Mutating a minibinder against a Planctomycetaceae CBS domain protein

A cysteine sits among the leucines, valines and alanines of a largely helical site on the target, a CBS domain-containing protein from a Planctomycetaceae bacterium. Histidines, arginines and aspartates give the same site a polar side.

Target sequence: MGHISDRLGMLTARDVMTPNVIVVREDDSIESAVAALKAHHISGAPVVDAQGKFTGLLSVSDIVDGLTQDNSDRPQVKLSHDHDTTTWPLFDRAKPEHIASGNVSECMTRLIASVNPDAHLVDVARVMCDGHWHRVPVVDEDNALCGMISTLDVLAALVNAADETA

Starting minibinder, 66 residues: MSRRRRERRREIRRRLRDLYEKIARAEKAIEERRGDDPDNMERLSRLEDEFLELLREFLDEELREN

In silico complex, binder last:
Amino acid sequence: MGHISDRLGMLTARDVMTPNVIVVREDDSIESAVAALKAHHISGAPVVDAQGKFTGLLSVSDIVDGLTQDNSDRPQVKLSHDHDTTTWPLFDRAKPEHIASGNVSECMTRLIASVNPDAHLVDVARVMCDGHWHRVPVVDEDNALCGMISTLDVLAALVNAADETA
Amino acid sequence: MSRRRRERRREIRRRLRDLYEKIARAEKAIEERRGDDPDNMERLSRLEDEFLELLREFLDEELREN
Repeated sequence: MGHISDRLGMLTARDVMTPNVIVVREDDSIESAVAALKAHHISGAPVVDAQGKFTGLLSVSDIVDGLTQDNSDRPQVKLSHDHDTTTWPLFDRAKPEHIASGNVSECMTRLIASVNPDAHLVDVARVMCDGHWHRVPVVDEDNALCGMISTLDVLAALVNAADETA
Repeated sequence: MSRRRRERRREIRRRLRDLYEKIARAEKAIEERRGDDPDNMERLSRLEDEFLELLREFLDEELREN
């Protein structure tokens, strides 16, 4: 226990994050963003502005909400869990001219917990637990997107730390 | 270290490895286009919630030790 917690205090977000993540831009069309999500088999991506600064997260759920309904009572579903096969056919059938007139900035989620690349992994873990986040963006003090941390990233670090102390 | 603490440590390691393998398998299945199956996405979600619960228990225990 103590050895694992010591390693969590020594490891940083930068040490465990996935760099070079697939991003979308605020000014991308929704159509372009959907194509990128489908091509990479992902249900969401971080959003950046023209300077590469982190501005939010776009998910399939965000896009579907923008097409089908405008209400605030949508289920509390993690962004990575909103993806299903019925959603993909809806995107295919949606009229492109209605979707193409909208930009990512019009659909994206702006209020996302983030961590600094120098944050200790123990603090990252606490953020994820307290907010029930399965993914957390890593963003520096200039608001540049450095990477993403997933539950698997944190879990891998814990397993590696446990093996080091064995 | 007491016998109970050694046993707890071994149990946590077992749980961590078990979850790692399950989550990694679920993510791989989604990446290989089996992720169009809602069951895989729901299964991944449940496993990630289970991990966050284990992680919270671990962090809370660490604070008690301090």

All structures and effects described here came from computation, with the interfaces scored and nothing tested by experiment. Each mutant was made from the incumbent, the best design up to that point, and was compared with it.

The starting binder met the target with two helices. The first laid L16, Y20 and I23 along the target helix bearing L152, L155 and L158. The second contributed the hydrophobic F51, L52, L55, F58 and L59, along with charged residues such as E48, D49 and R56. The target's cysteine, C129, lay against binder L55 and R56.

Mutant 1. I23M changed an isoleucine in the binder's first helix that rested on target L152. The mutation was predicted to improve binding, and this mutant became the incumbent. The methionine kept L152 and also reached target T151 and L155, probably because its longer, unbranched side chain could spread farther along the helix. Elsewhere, binder R9 lost its contact with target M1, and binder R13 its hydrogen bond to the backbone of target A162.

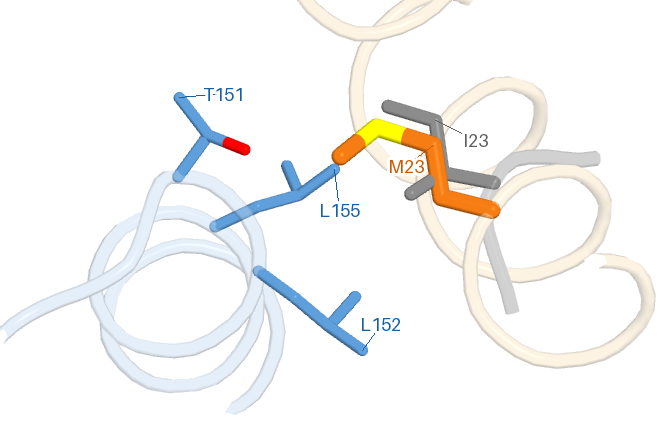
I23M beside target T151, L152 and L155, with the old side chain in gray, the new one in orange and target residues in blue. Only one of the repeated predictions is pictured each time, with dashes for its possible hydrogen bonds; the text goes by what most predictions agree on, which may be fewer bonds.

Mutant 2. S45G and E48Q were made together in the second helix. S45 had only grazed target H83 and H134, whereas E48 hydrogen-bonded to target H134 and T151 and formed a salt bridge with R135. Predicted affinity was about the same, so the incumbent stayed. Q48 kept the hydrogen bonds without the salt bridge, G45 made little contact, and binder M23 slipped off target L155. An amide can hydrogen-bond much as a carboxylate does, which suggests that the charge at 48 was dispensable, although E48Q was not tested alone.

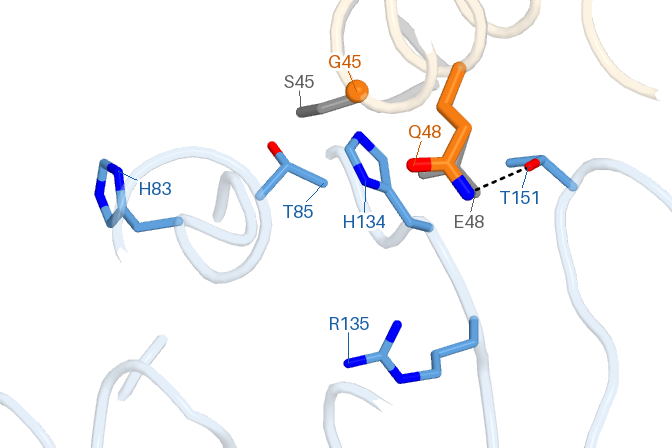
S45G and E48Q with target H83, T85, H134, R135 and T151.

Mutant 3. L63F replaced a leucine in the loop after the second helix, where it touched target V122. This mutant was superior by the score and took over as the incumbent. The phenylalanine held on to V122 and added target S5 and L8, so the larger ring seems to have bridged hydrophobic surfaces that leucine could not span. Packing also appeared between binder L55 and target V154, binder F58 and target L158, and binder S45 and target H83.

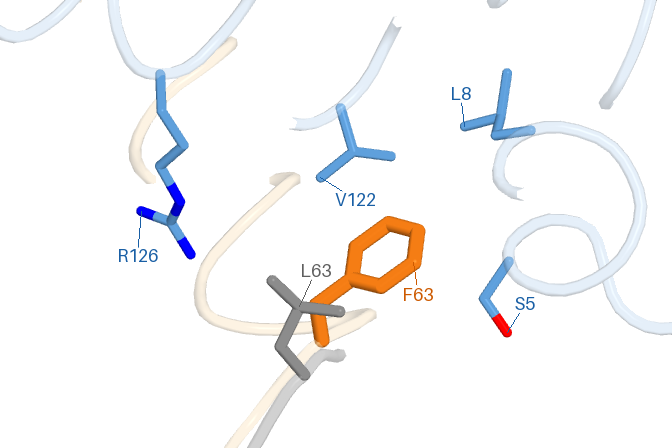
L63F with target S5, L8, V122 and R126.

Mutant 4. R17K and L55M altered one residue in each helix. R17 had formed a salt bridge with target D163, and L55 had nestled against target A125, C129 and V154. Predicted affinity was lower, and neither mutation was kept. K17 preserved the salt bridge and added target V159, while M55 traded target V154 for L158, and binder E62 lost touch with target I4. Flexible methionine may have fitted this spot less snugly than leucine, but the effects of the two mutations could not be separated.

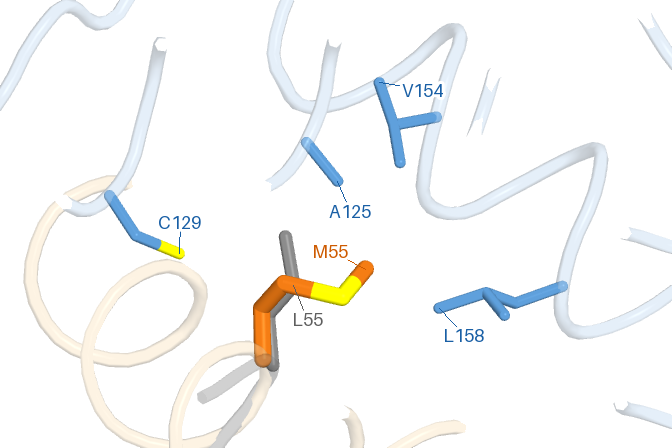
L55M with target A125, C129, V154 and L158.

Mutant 5. R56Q replaced a second-helix arginine that lay against target C129, hydrogen-bonded to its backbone and paired with target D130. The mutation was expected neither to help nor to hurt, and it was set aside. Glutamine retained only the packing on C129, while binder P38 picked up target P89. The arginine's polar contacts may have been worth little, as often happens where water competes for the same groups.

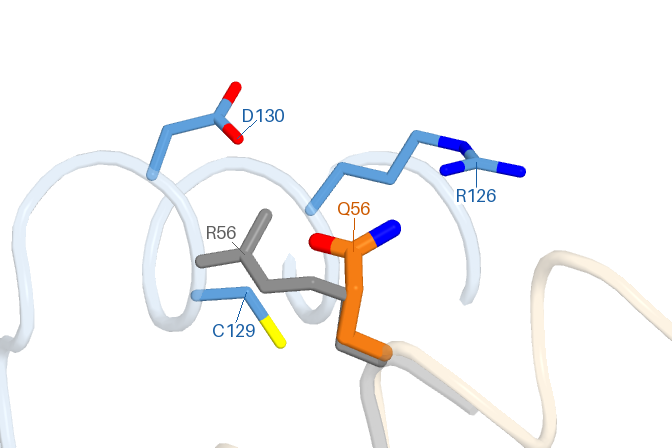
R56Q with target R126, C129 and D130.

Mutant 6. E65R reversed a charge in the binder's C-terminal loop, at a glutamate with no lasting contact to the target. By the score it was level with the incumbent, which remained in place. The new arginine came near the likewise positive target R126. Any repulsion was apparently small, perhaps because a chain end can move freely.

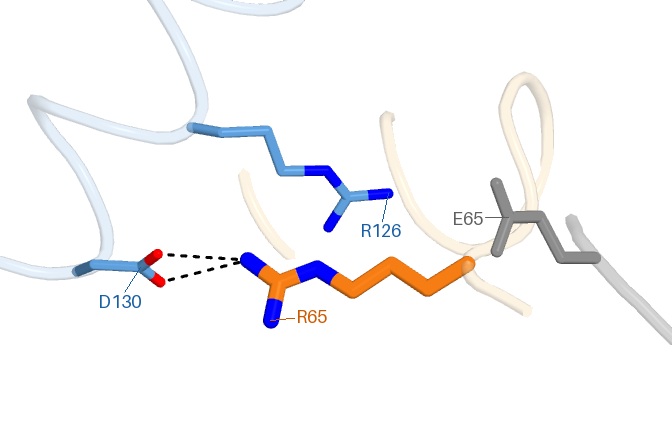
E65R with target R126 and D130, the old binder superimposed on the new pose.

Mutant 7. E31D shortened an acidic side chain in the first helix that had no regular partner on the target. Predicted binding was essentially unchanged, and the mutation was dropped. The aspartate found no partner either, so the interface probably had little way to register the difference.

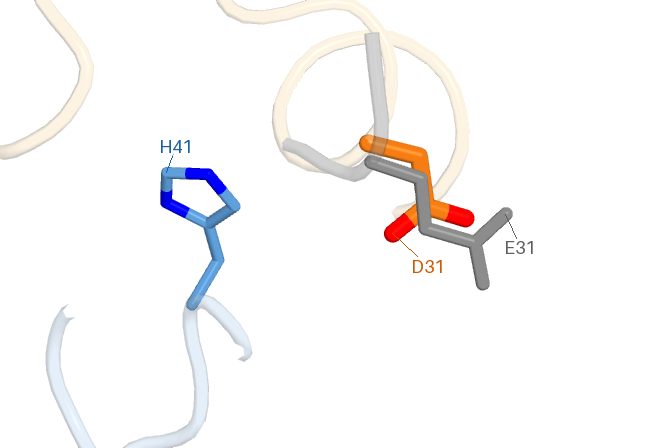
E31D with target H41.

Mutant 8. E42A trimmed a glutamate early in the second helix that leaned on target T85. It made no clear difference to predicted affinity and was not adopted. Alanine merely brushed target D84 and T85, and binder S45 came away from target H83. These contacts with the target's polar surface therefore seemed to carry little weight.

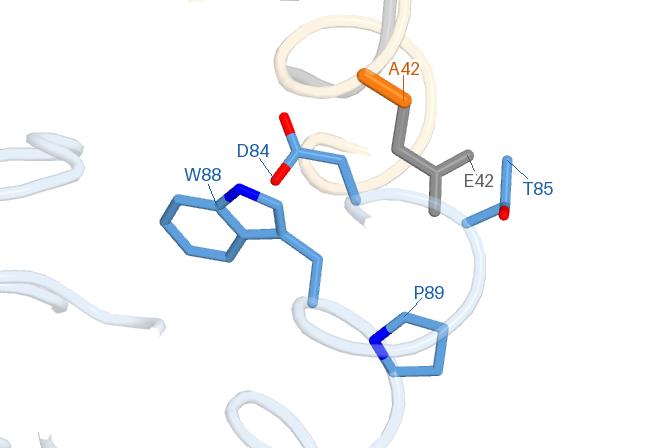
E42A with target D84, T85, W88 and P89.

Mutant 9. R56K put lysine in place of the arginine that engaged target C129 and D130. The mutant scored about as well as the incumbent and did not replace it. Lysine kept neither partner and sat near the positive charge of target R126. Since glutamine had also been tolerated, the arginine's particular contacts appeared to be optional.

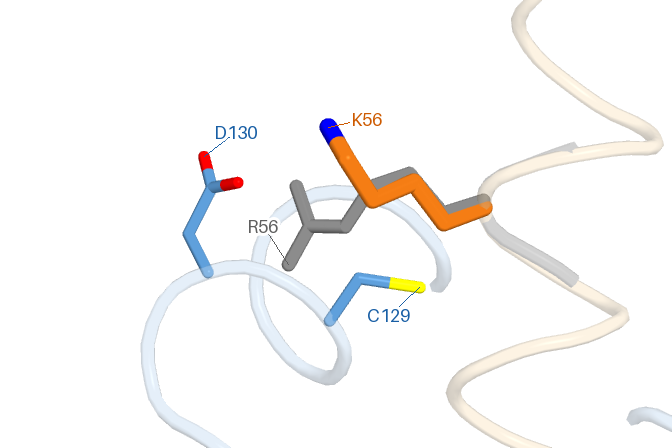
R56K with target C129 and D130.

Mutant 10. F58L removed a second-helix aromatic ring that lay against target I4, L8 and L158. Predicted affinity held roughly steady, and F58 was retained. The leucine touched target M1 instead. Among other shifts, binder E62 exchanged its contact with target I4 for a hydrogen bond to S5, and binder L55 lost target V154. The target's N-terminal segment may be adaptable enough to accommodate hydrophobic side chains of different sizes.

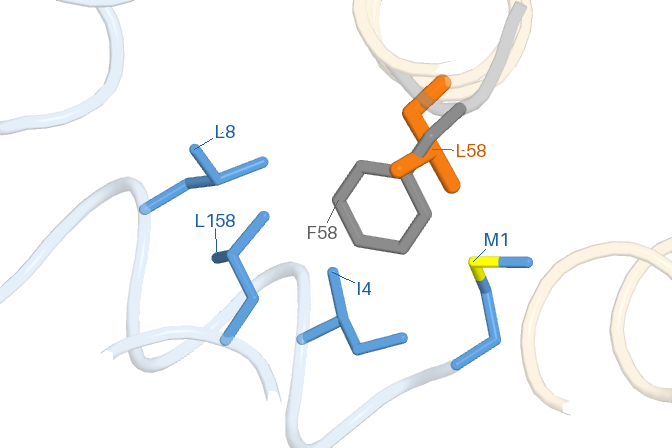
F58L with target M1, I4, L8 and L158.

Mutant 11. Y20K and R33D both fell in the first helix. Y20 had covered target L152, L155, A156 and V159, while R33 had no persistent contact in the incumbent. The pair was predicted to impair binding and was discarded. K20 reached only L155 and V159, binder M23 lost target T151, and D33 remained unengaged. The likelier cause was the exchange of a broad ring for a thin, charged side chain over a hydrophobic surface, though a contribution from R33D could not be excluded.

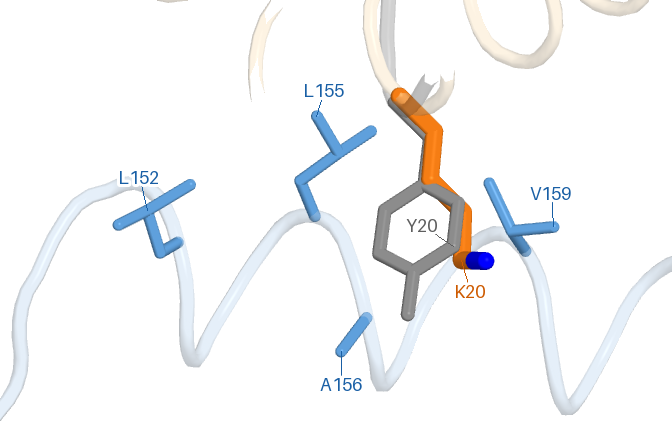
Y20K with target L152, L155, A156 and V159.

Mutant 12. E42P substituted proline for the glutamate next to target T85. The computed effect on binding was neutral, leaving the incumbent as it was. Proline still touched T85, and binder M41 gained a contact with target I42 as binder S45 lost target H83. Proline usually disrupts the middle of a helix but is often accepted near its start, which may explain why it was tolerated as alanine had been.

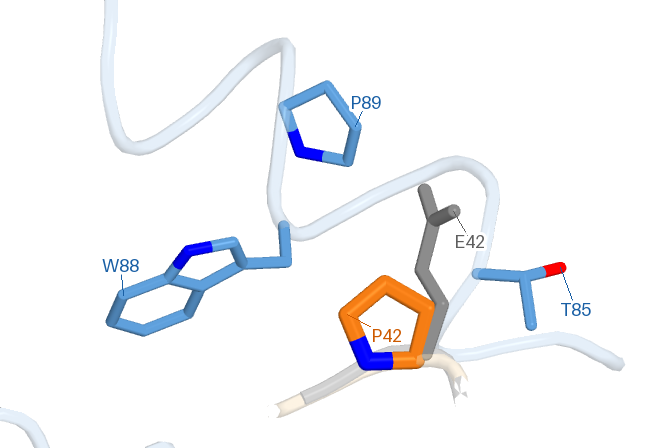
E42P with target T85, W88 and P89.

Mutant 13. M41R and E62W changed opposite ends of the second helix, where M41 had rested on target W88 and E62 on target I4. Predicted affinity was higher, and both mutations passed into the new incumbent. Each new residue kept its predecessor's partner, while binder R13 lost target I4 and binder S45 lost target H83, so the contacts did not explain the gain. Arginine can stack on a tryptophan ring, and tryptophan offers isoleucine more hydrophobic surface than glutamate does. Either could have contributed, but neither mutation was tried alone.

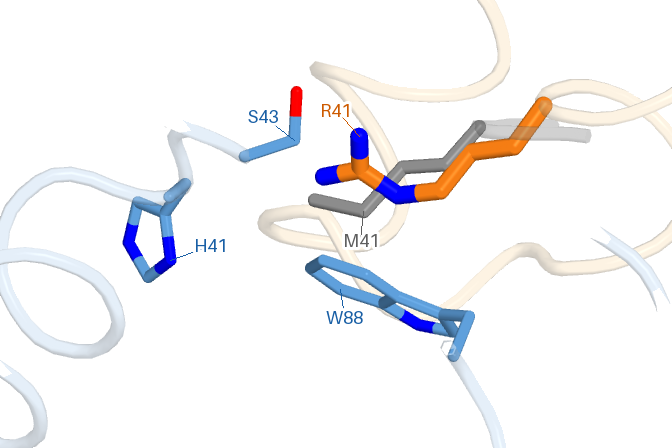
M41R with target H41, S43 and W88.

Mutant 14. E65R was tried again on the new incumbent, in which E65 now lay against target R126 and formed a salt bridge with it. The mutant and incumbent were about equal by the score, so the glutamate stayed. R65 remained against R126 despite their like charges and formed a salt bridge with target D130. With both a positive and a negative residue nearby, this patch could apparently offer a partner to either charge.

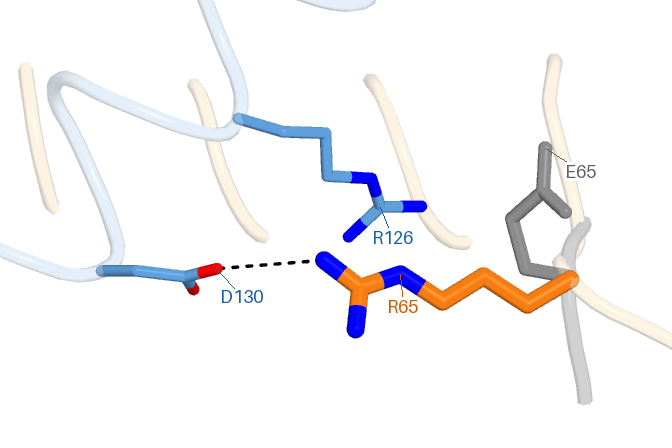
E65R with target R126 and D130.

Mutant 15. L52Q placed an amide in the middle of the second helix, where leucine had fitted against target M128, H132 and T151. This mutation was expected to hurt binding severely and was rejected. Glutamine abandoned those contacts, touching target H134 and hydrogen-bonding to the backbone of W133, while binder M23 lost target L155. A polar group must shed water to enter an interface, and the new hydrogen bond probably repaid neither that cost nor the lost hydrophobic packing.

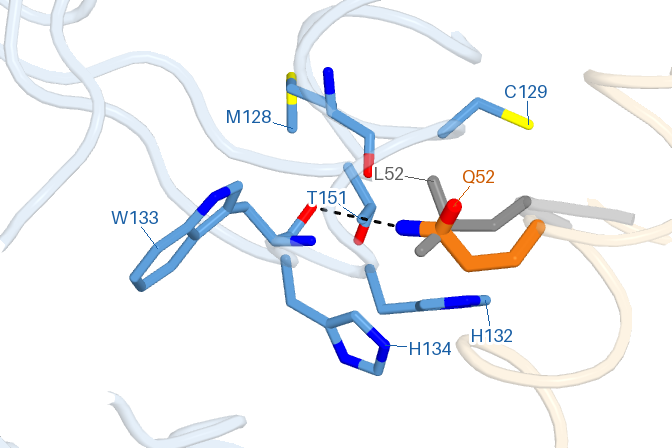
L52Q with target M128, C129, H132, W133, H134 and T151.

Mutant 16. D49E and L59K were combined in the second helix. D49 had hydrogen-bonded to target H134, and L59 had pressed against target A125 and R126. Predicted affinity was far lower, and the incumbent stood. E49 kept H134 and added a hydrogen bond to target H132, but K59 made no stable contact. Binder R56 lost its salt bridge to target D130, and binder F63 lost both its contact with target S5 and its backbone hydrogen bond to R126. The losses clustered around position 59, suggesting that lysine suited neither the nonpolar A125 nor the positive R126, although the pairing left the blame uncertain.

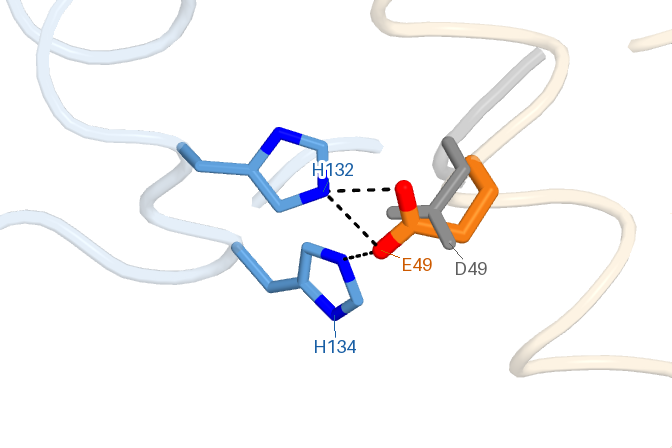
D49E with target H132 and H134.

Mutant 17. E31K reversed the charge of the first-helix glutamate that stood clear of the target. No appreciable change in binding was predicted, and the mutation was not carried forward. Lysine stayed out of contact, just as aspartate had, which is consistent with a position facing solvent.

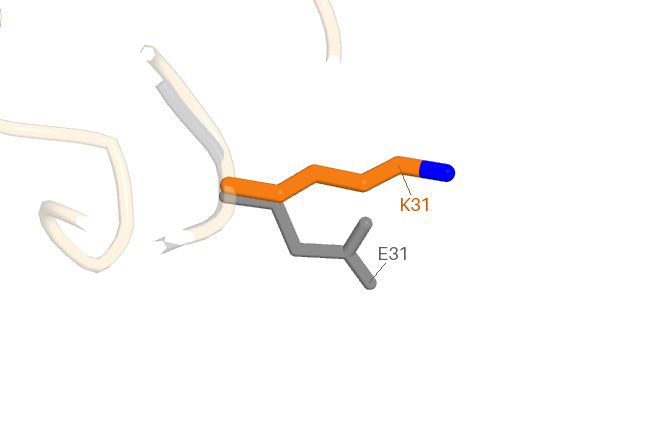
E31K, with no target residue near enough to be drawn.

Mutant 18. S45D introduced a carboxylate at a second-helix serine that only skimmed target H134. The result was a near tie by the score, and the serine was kept. Aspartate settled against target H83 and hydrogen-bonded to it. Contact with H83 had come and gone in earlier mutants without tracking the outcome, so this bond may simply have replaced one to water.

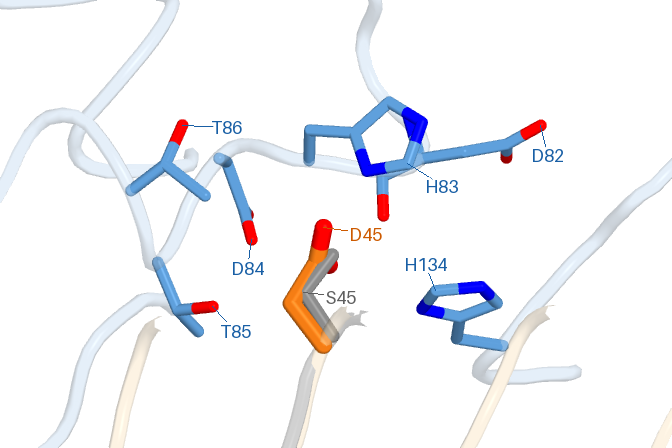
S45D with target D82, H83, D84, T85, T86 and H134.

Mutant 19. A24T enlarged a first-helix alanine that was only just in reach of target L152. Predicted affinity scarcely moved, and the incumbent was unchanged. Threonine made firmer contact with L152, but binder Y20 and M23 already covered that leucine, perhaps leaving little more surface to bury.

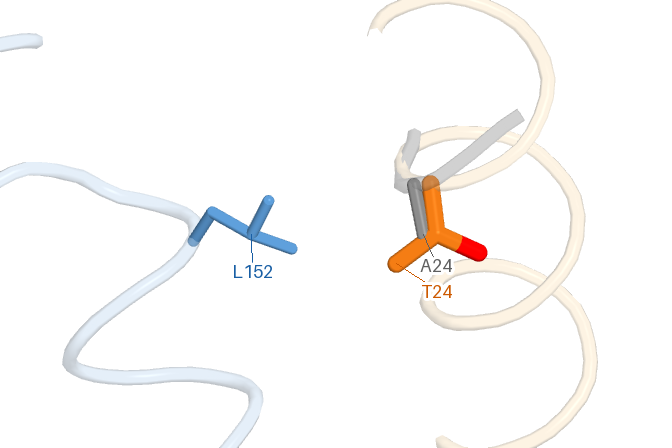
A24T with target L152.

The best design was mutant 13, which carried I23M, M41R, E62W and L63F. It was far superior to the starting binder by the score, and its interface was predicted with confidence.

Final sequence: MSRRRRERRREIRRRLRDLYEKMARAEKAIEERRGDDPDNRERLSRLEDEFLELLREFLDEWFREN

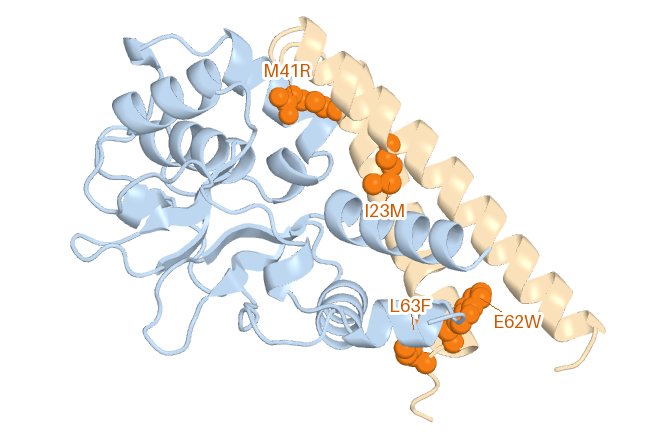
The whole final complex, with the target in pale blue, the binder in pale orange and the side chains that differ from the start as orange spheres.

For this target, the predictions favor a binder that covers the hydrophobic faces of the target helices spanning T151 to V159 and V122 to C129. The clearest requirement is at binder position 52, where leucine was strongly preferred to glutamine. Paired mutations suggest also keeping an aromatic residue at binder position 20 and leucines at 55 and 59. Binder L16 and F51 belong to the same core, though they were never varied. The predictions reward side chains that extend this packing, namely methionine at 23 and phenylalanine at 63. They also favor binder R41 and W62 as a pair, against target W88 and I4 respectively.

Other positions are more forgiving. Binder positions 24, 31, 42, 45, 48, 56 and 65 accepted the substitutions tried, and 58 accepted a smaller hydrophobic residue, all without predicted gain. An added hydrogen bond or salt bridge was no reliable sign of higher predicted affinity. What the predictions chiefly warn against is a polar or charged side chain in the hydrophobic core, even one that finds a new hydrogen bond there.